# Antibody Fv design against a Cytophagales copper ion binding protein

Target, copper ion binding protein from Cytophagales: MIDLKVSDWPGQSDIFQTVEFQTIELPVKGMTCSGCESHVTHAVGELAGVKEVKASYEKGNAIVKYDPDKVEKDKIVEAINKTGYKVVEKPNNQ

Starting Fv, heavy chain (HC) and light chain (LC), each numbered sequentially: VH: QVQLQQSGAELVKPGASVKLSCKASGYFSSGYSIQWVKQRPGQGLEWIGEIIPPRGKTNYNQKFKGKATLTVDTSSSTAYMQLSSLTSEDSAVYYCANERLYILYWGQGTTLTVSS VL: DVVMTQTPLSLPVSLGDQASISCRSSQSFLESIGDIYFHWYLQKPGQSPKLLIYKASNLLSGVPDRFSGSGSGTDFTLKISRVEAEDLGVYFCSQNNHPPITFGGGTKLEIK

Folding the sequences together gives this model.
């Protein structure tokens, strides 16, 4: 048997599966300084399951590495928007 | 930084249950994790589990399933850990901690003594 | 679970000595994708553990530069170039790369 999942073992979360982190780039409008970056990284970093966050006012983005089993992308977007800066859609491909 | 204030020392009899509290000062945001860690005298640290408000999603160390139950009251920004069927092996200092970017920031600890 | 083995368990020193604390993990972090979440905490007498060094070698702001951290793979080291009285306590390593988080057994830095 080569297809046995760890989650089939007794009890919920009895054996932690290999965690697959995701990395997303979120375009962020309104950051103009390093203090703006710190607001974003602080707000996102408070979320459980966020492993890394880097915000750049020069690139207009936030790059977030996170555990999708602990936090959803929508919560990351919400946390950024609450700082007063705004996650926007990329202009590529419409 | 978040500050965590834990409940005071407990002295309990074997077989009883105890509920320890961990109050977060300041903002207790959605998705803010509270971790629990056991430290027995002269021994290392063992992770017990975590709880993530407001829905209270929990993850437990296998060794503590059935022993520890984690809950949260978001209105008071307080996390709780109940320990059941107490034995002398449960005598320890119990810490709550906030995990931020996979680093722990610890409360002051609660000493639990299980003695007849 | 990843086993973290600290040596020595007790490290008696005189003030001004260099101190070195080792932590060995049962699994290599070289194969991990991303950064190494290996951290050092200090627990001073009567206090809770506090972060000193994160991601193996990065000193937390406010930690004196007489502290340093190094290592990769399975072997990690914390060094103090000149021990001061405020450095006494129990040092714990931890890993947070492979669930669940695990800790070393601690090294008590104490005066001879």
């Amino acid at each position: 048997m080569i297809d046995l999942k760890v989650s089939d073992w007794p009890g919920q979360s009895d054996i932690f599966q290999t965690v697959e982190f995701q990395t997303i780039e979120l375009p962020v409008k309104g950051m103009t300084c390093s203090g703006c970056e710190s607001h974003v990284t602080h707000a996102v970093g408070e979320l459980a399951g966020v492993k890394e966050v880097k915000a750049s006012y020069e690139k207009g983005n936030a790059i977030v590495k996170y555990d999708p089993d602990k936090v959803e992308k929508d919560k990351i977007v919400e946390a950024i928007n609450k700082t007063g800066y705004k996650v926007v859609e990329k202009p590529n491909n419409q | 930084q978040v500050q965590l204030q834990q409940s005071g020392a407990e002295l309990v009899k074997p077989g009883a249950s105890v509920k320890l509290s961990c109050k977060a000062s300041g903002y207790f945001s959605s998705g803010y994790s509270i971790q629990w860690v056991k430290q027995r005298p002269g021994q290392g640290l063992e992770w017990i589990g975590e709880i993530i408000p407001p829905r209270g999603k929990t993850n437990y160390n296998q060794k503590f399933k059935g022993k520890a139950t984690l809950t949260v009251d978001t209105s008071s920004s307080t996390a709780y850990m109940q320990l059941s069927s107490l034995t002398s092996e449960d005598s320890a200092v119990y810490y709550c901690a906030n995990e931020r970017l996979y680093i722990l920031y610890w409360g002051q600890g609660t000493t639990l003594t299980v003695s007849s | 679970d990843v086993v973290m083995t600290q040596t020595p368990l007790s490290l008696p020193v005189s003030l001004g000595d260099q101190a070195s604390i080792s932590c060995r993990s049962s699994q290599s972090f070289l194969e991990s994708i991303g950064d190494i979440y290996f951290h050092w905490y200090l627990q001073k007498p009567g206090q809770s553990p506090k972060l000193l060094i994160y991601k193996a070698s990065n000193l937390l702001s406010g930690v004196p530069d007489r502290f340093s951290g190094s290592g990769s793979g399975t072997d990690f080291t914390l060094k103090i170039s000149r021990v001061e009285a405020e450095d006494l306590g129990v040092y714990f390593c931890s890993q947070n790369n492979h669930p669940p988080i695990t800790f070393g057994g601690g090294t008590k830095l104490e005066i001879k």

None of these binders has been made or tested; all structures and binding effects are predictions.

## Around target K51

Step 1 pairs LC D35E with LC Y37K, and the variant is predicted to bind far more weakly than the starting design. LC Y37 lies against target K51 and hydrogen bonds to its backbone, while LC D35 sits near the like-charged target E52. The variant has no reliable pose, but lysine beside K51 may repel, and glutamate keeps the acidic mismatch.

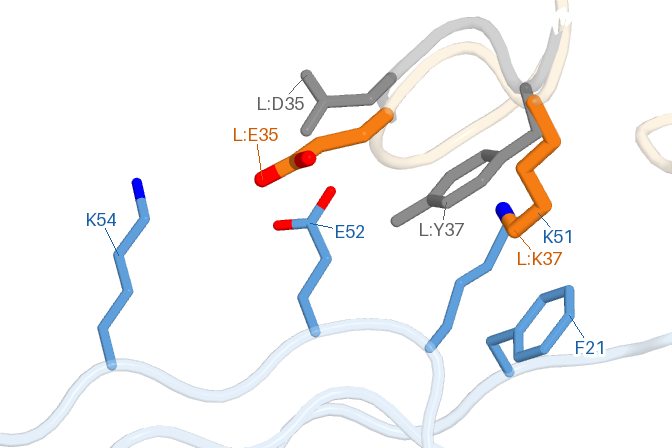
LC Y37K and D35E laid onto the earlier pose near target K51 and E52, with old side chains gray, new ones orange and target residues blue. Dashes in these pictures mark polar contacts in a single prediction; some don't hold up in repeat predictions, and the text doesn't count them.

Step 2 combines HC Y32F and Y102I, and the modelled complex is much weaker than the running best. HC Y32 only grazes target E46, whereas HC Y102 rests on target F21, G49, V50 and K51. Losing that broad ring is the likelier cause, though neither substitution is isolated.

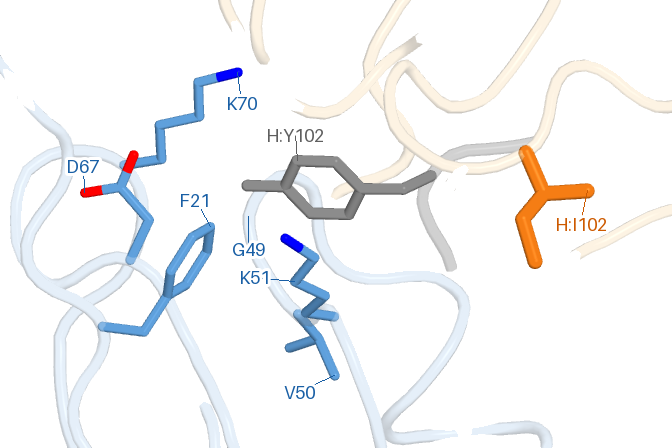
HC Y102I laid onto the earlier pose, with target F21, G49, V50 and K51.

## The HC loops along target G45 to V50

Step 3 introduces HC S30D and G31N, which our model estimates boost binding. HC S30 makes little contact, but D30 forms a salt bridge with target K75, despite the nearby target E78. HC N31 keeps glycine's backbone hydrogen bond to target A48, adds packing on target L47 and V71, and bonds to the target K70 backbone. HC R100 loses its contact with target G45. Either substitution could supply the gain, and both carry forward.

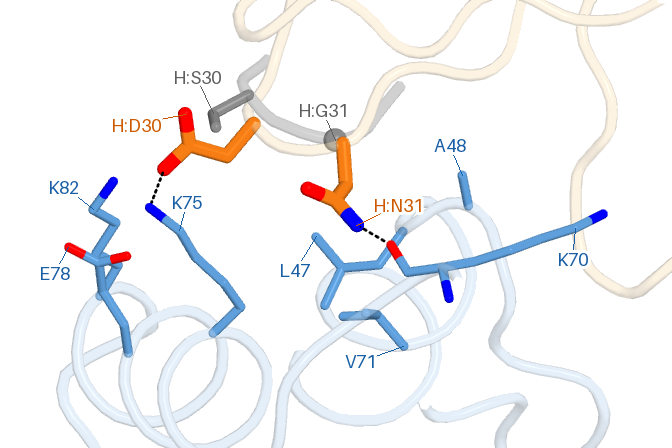
HC G31N and S30D with target L47, A48, K70, V71, K75 and E78.

Step 4 is HC L101P, and against the running best its predicted binding is far weaker. This CDR3 leucine packs on target G45 and V50. No dependable pose emerges with proline, which plausibly shortens the side chain's reach and constrains the loop.

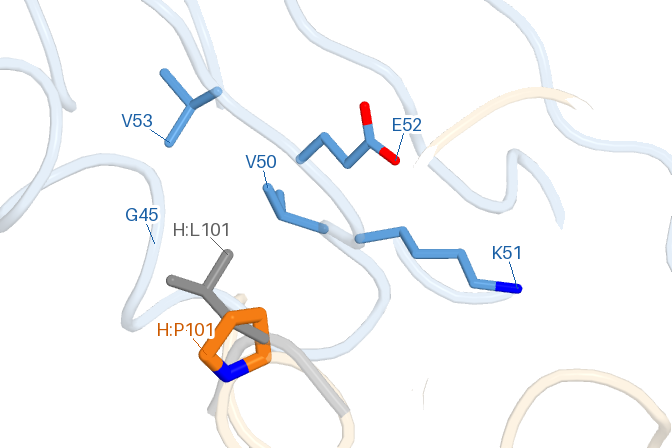
HC L101P laid onto the earlier pose beside target G45 and V50.

Step 5 makes HC I52D and R100K, giving a complex computed to hold much less tightly than the running best. HC I52 packs on target A48 and K70, and HC R100 now leans on target E46. Aspartate might seem suited to K70, but it removes a nonpolar surface and may be costly to bury. The lysine's share of the loss is unknown.

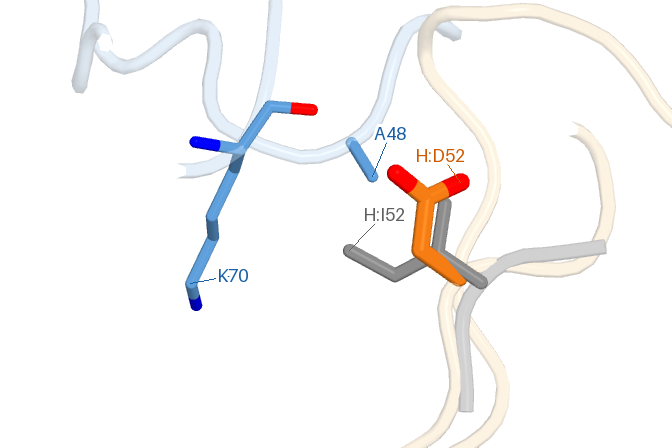
HC I52D laid onto the earlier pose beside target A48 and K70.

Step 6 brings HC S33D and Y102W, and our model estimates a large drop in binding. The small HC S33 sits against target A48, where a charge may fit poorly, and tryptophan may be too large for the site HC Y102 fills. Without a trustworthy pose, either explanation remains open.

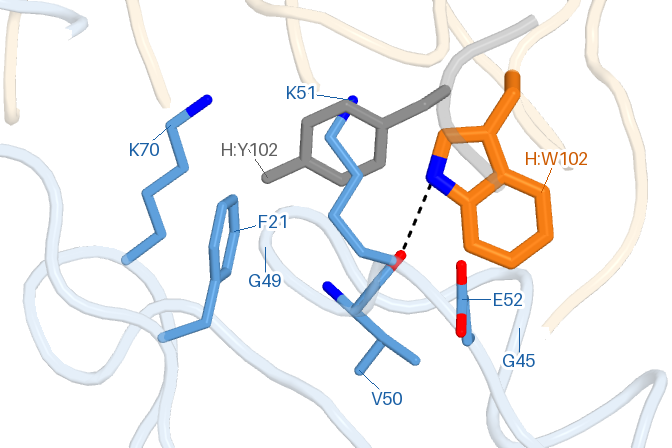
HC Y102W with target F21, G49, V50 and K51.

## The LC loops and HC position 101

Step 7 is LC N97R, and this variant is expected to bind more weakly than the running best. The CDR3 asparagine just brushes target K51. Arginine reaches target F21, but LC Y37 loses its hydrogen bond to the K51 backbone. The new packing apparently does not repay that loss, and added positive charge near K51 may also hurt.

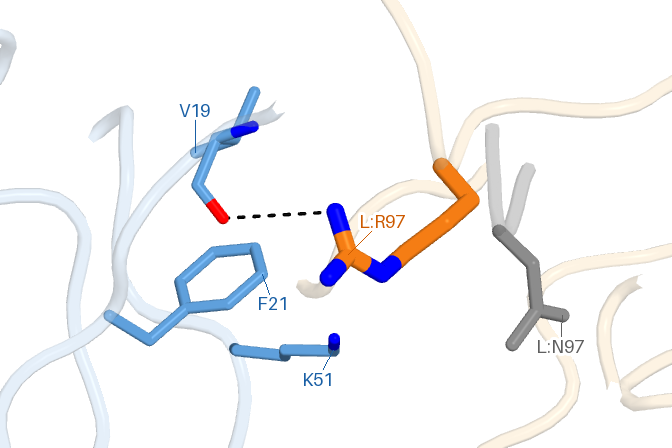
LC N97R with target V19, F21 and K51.

Step 8 tries HC L101W, and the predicted complex is far weaker than the running best. Leucine's packing on target G45 and V50 gives way to no clear pose. Glycine lets a partner come close to the target backbone, so an indole may not have room.

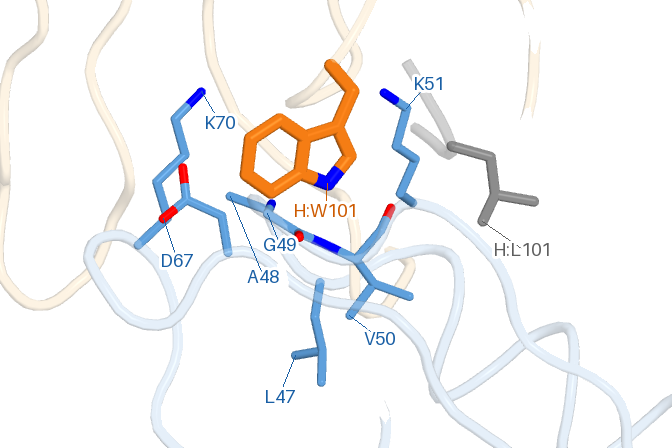
HC L101W laid onto the earlier pose near target G49, V50 and K51.

Step 9 is LC Y37W, which our model estimates strengthens binding. Tryptophan preserves both the packing on target K51 and the hydrogen bond to its backbone, and extends onto target E52. The wider ring probably helps by covering more of this strand. It joins the running best.

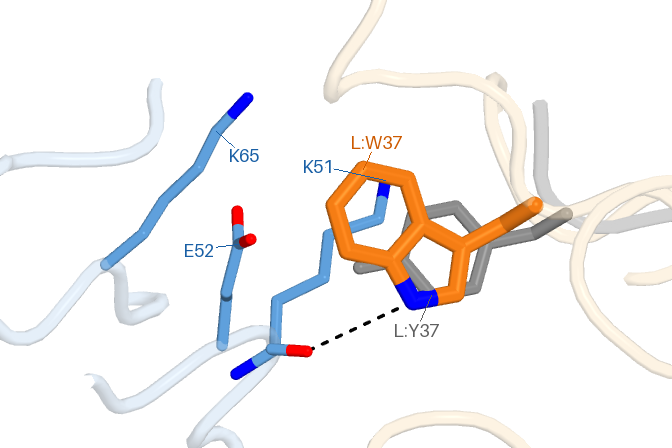
LC Y37W with target K51, E52 and K65.

Step 10 repeats HC L101W, now alongside LC W37, and predicted binding is far weaker than for the running best. Again no credible pose replaces leucine's fit against target G45 and V50, so the LC change does not rescue it.

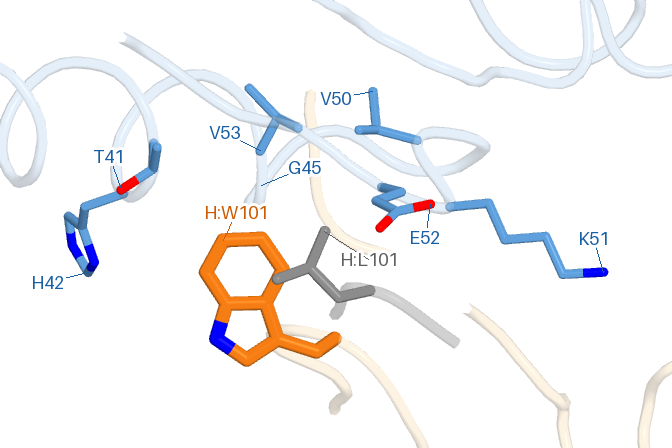
HC L101W laid onto the earlier pose near target H42, G45 and V50.

Step 11 is LC I33D, and the modelled complex binds more tightly than the running best. Isoleucine has no consistent target contact, while aspartate forms salt bridges with target K51 and K65, a likely source of the gain. Elsewhere, the HC S29 backbone gains a hydrogen bond to target E46, HC R55 pairs with target E72, and LC W37 comes off target E52. LC D33 carries forward.

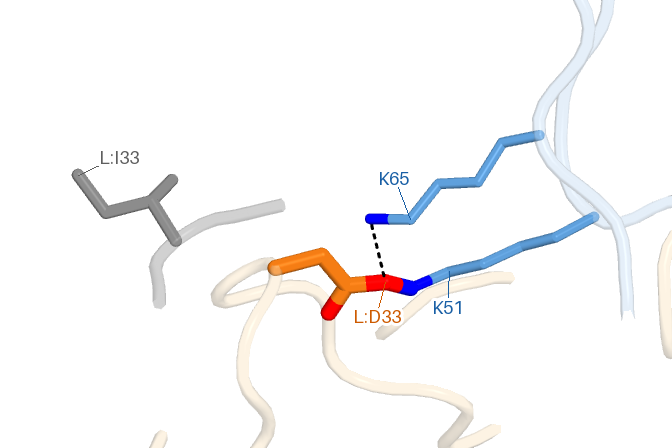
LC I33D with target K51 and K65, the old binder laid onto the new pose.

Step 12 is HC L101I, which our model estimates sharply diminishes binding. Isoleucine matches leucine in size and hydrophobicity but branches closer to the backbone, and it yields no reliable pose. Together with proline and tryptophan, it suggests that the site at target G45 and V50 selects for leucine's particular shape.

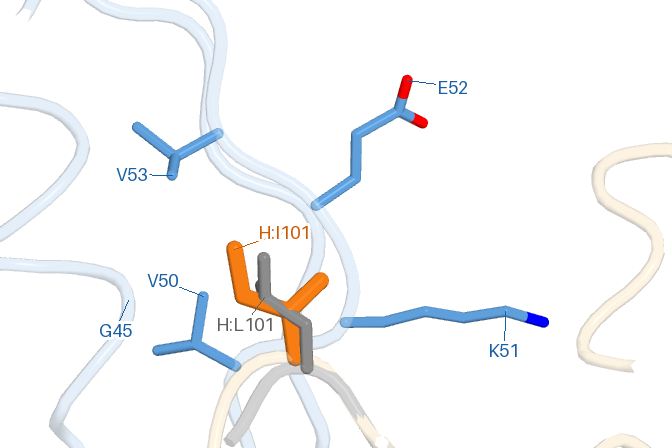
HC L101I with target G45, V50 and K51.

## The HC loops and LC position 37

Step 13 pairs HC N31R with E50Y, and the variant is predicted to bind far more weakly than the running best. HC N31 makes a backbone hydrogen bond with target A48, and HC E50 a salt bridge with target K70. Tyrosine cannot keep that bridge, and arginine adds positive charge near target K70 and K75. Either could explain the loss.

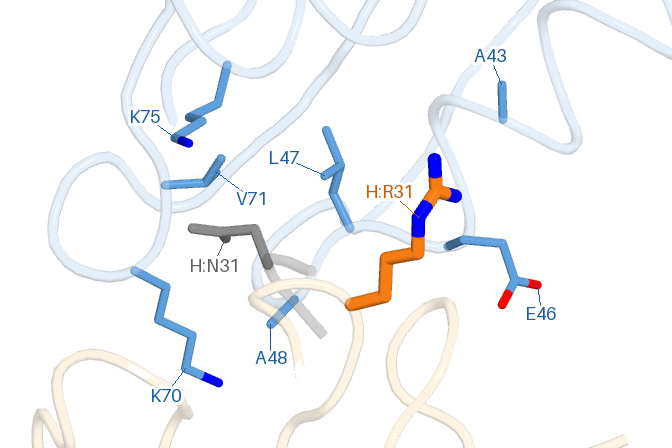
HC N31R with target A48, K70, V71 and K75.

Step 14 is HC Y102P, and the computed complex is much weaker than the running best, with no settled pose. Proline removes the ring that spans target F21, G49, V50 and K51, and may also distort the loop. This lone substitution supports the importance of tyrosine that the paired ones only suggest.

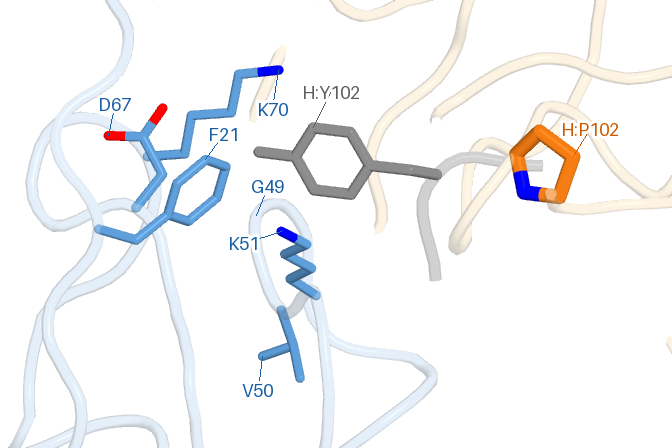
HC Y102P laid onto the earlier pose, with target F21, G49, V50 and K51.

Step 15 combines HC R100Q with the reversion LC W37Y, and our model estimates improved binding. HC R100, by now bonded to the target H42 backbone and packed on target G45, becomes a glutamine resting on target E46. LC W37 retains only its packing on target K51, and tyrosine restores the backbone hydrogen bond. That recovery may help, but the contributions cannot be separated. Both substitutions are kept.

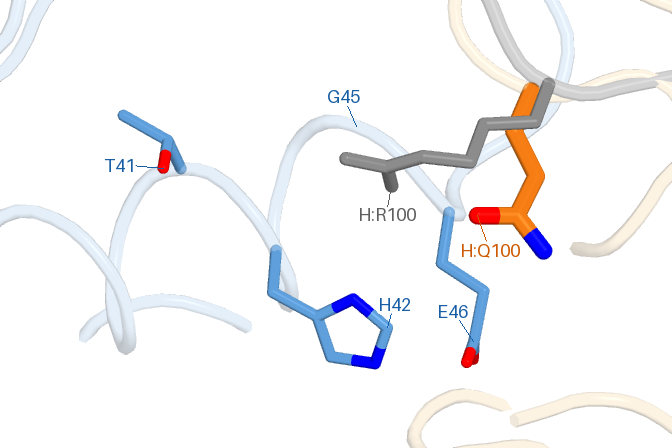
HC R100Q with target H42, G45 and E46.

## What the predictions favor for this target

The best design is the step 15 variant, predicted to bind far more tightly than the start. It carries HC S30D, G31N and R100Q and LC I33D.

Final sequences: VH: QVQLQQSGAELVKPGASVKLSCKASGYFSDNYSIQWVKQRPGQGLEWIGEIIPPRGKTNYNQKFKGKATLTVDTSSSTAYMQLSSLTSEDSAVYYCANEQLYILYWGQGTTLTVSS VL: DVVMTQTPLSLPVSLGDQASISCRSSQSFLESDGDIYFHWYLQKPGQSPKLLIYKASNLLSGVPDRFSGSGSGTDFTLKISRVEAEDLGVYFCSQNNHPPITFGGGTKLEIK

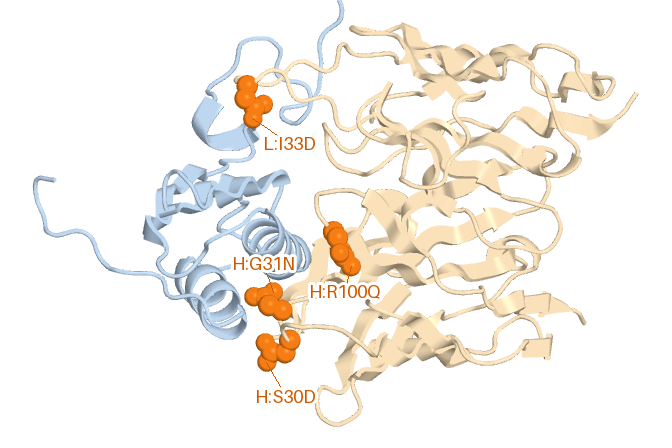
The whole final complex, with the target pale blue, the binder pale orange and side chains that differ from the start as orange spheres.

At the center, the predictions favor leucine at HC 101 against target G45 and V50, and tyrosine at HC 102 across target F21 and G49 to K51. LC 37 suits an aromatic residue that packs on K51 and bonds to its backbone; both tyrosine and tryptophan can do so. The best design also keeps HC S33, I52 and N31 against target A48, the neutral HC Q100 on target E46, and HC F28 on target A43, K82 and T83, although none of these is varied alone.

Around that core, the predictions favor acids facing the target's lysines: LC D33 for K65, HC D30 for K75 and HC E50 for K70. The evidence is clearest for LC D33. They disfavor reshaping HC 101 or 102 and adding positive charge near K51 and, less certainly, putting acids into the close packing around A48.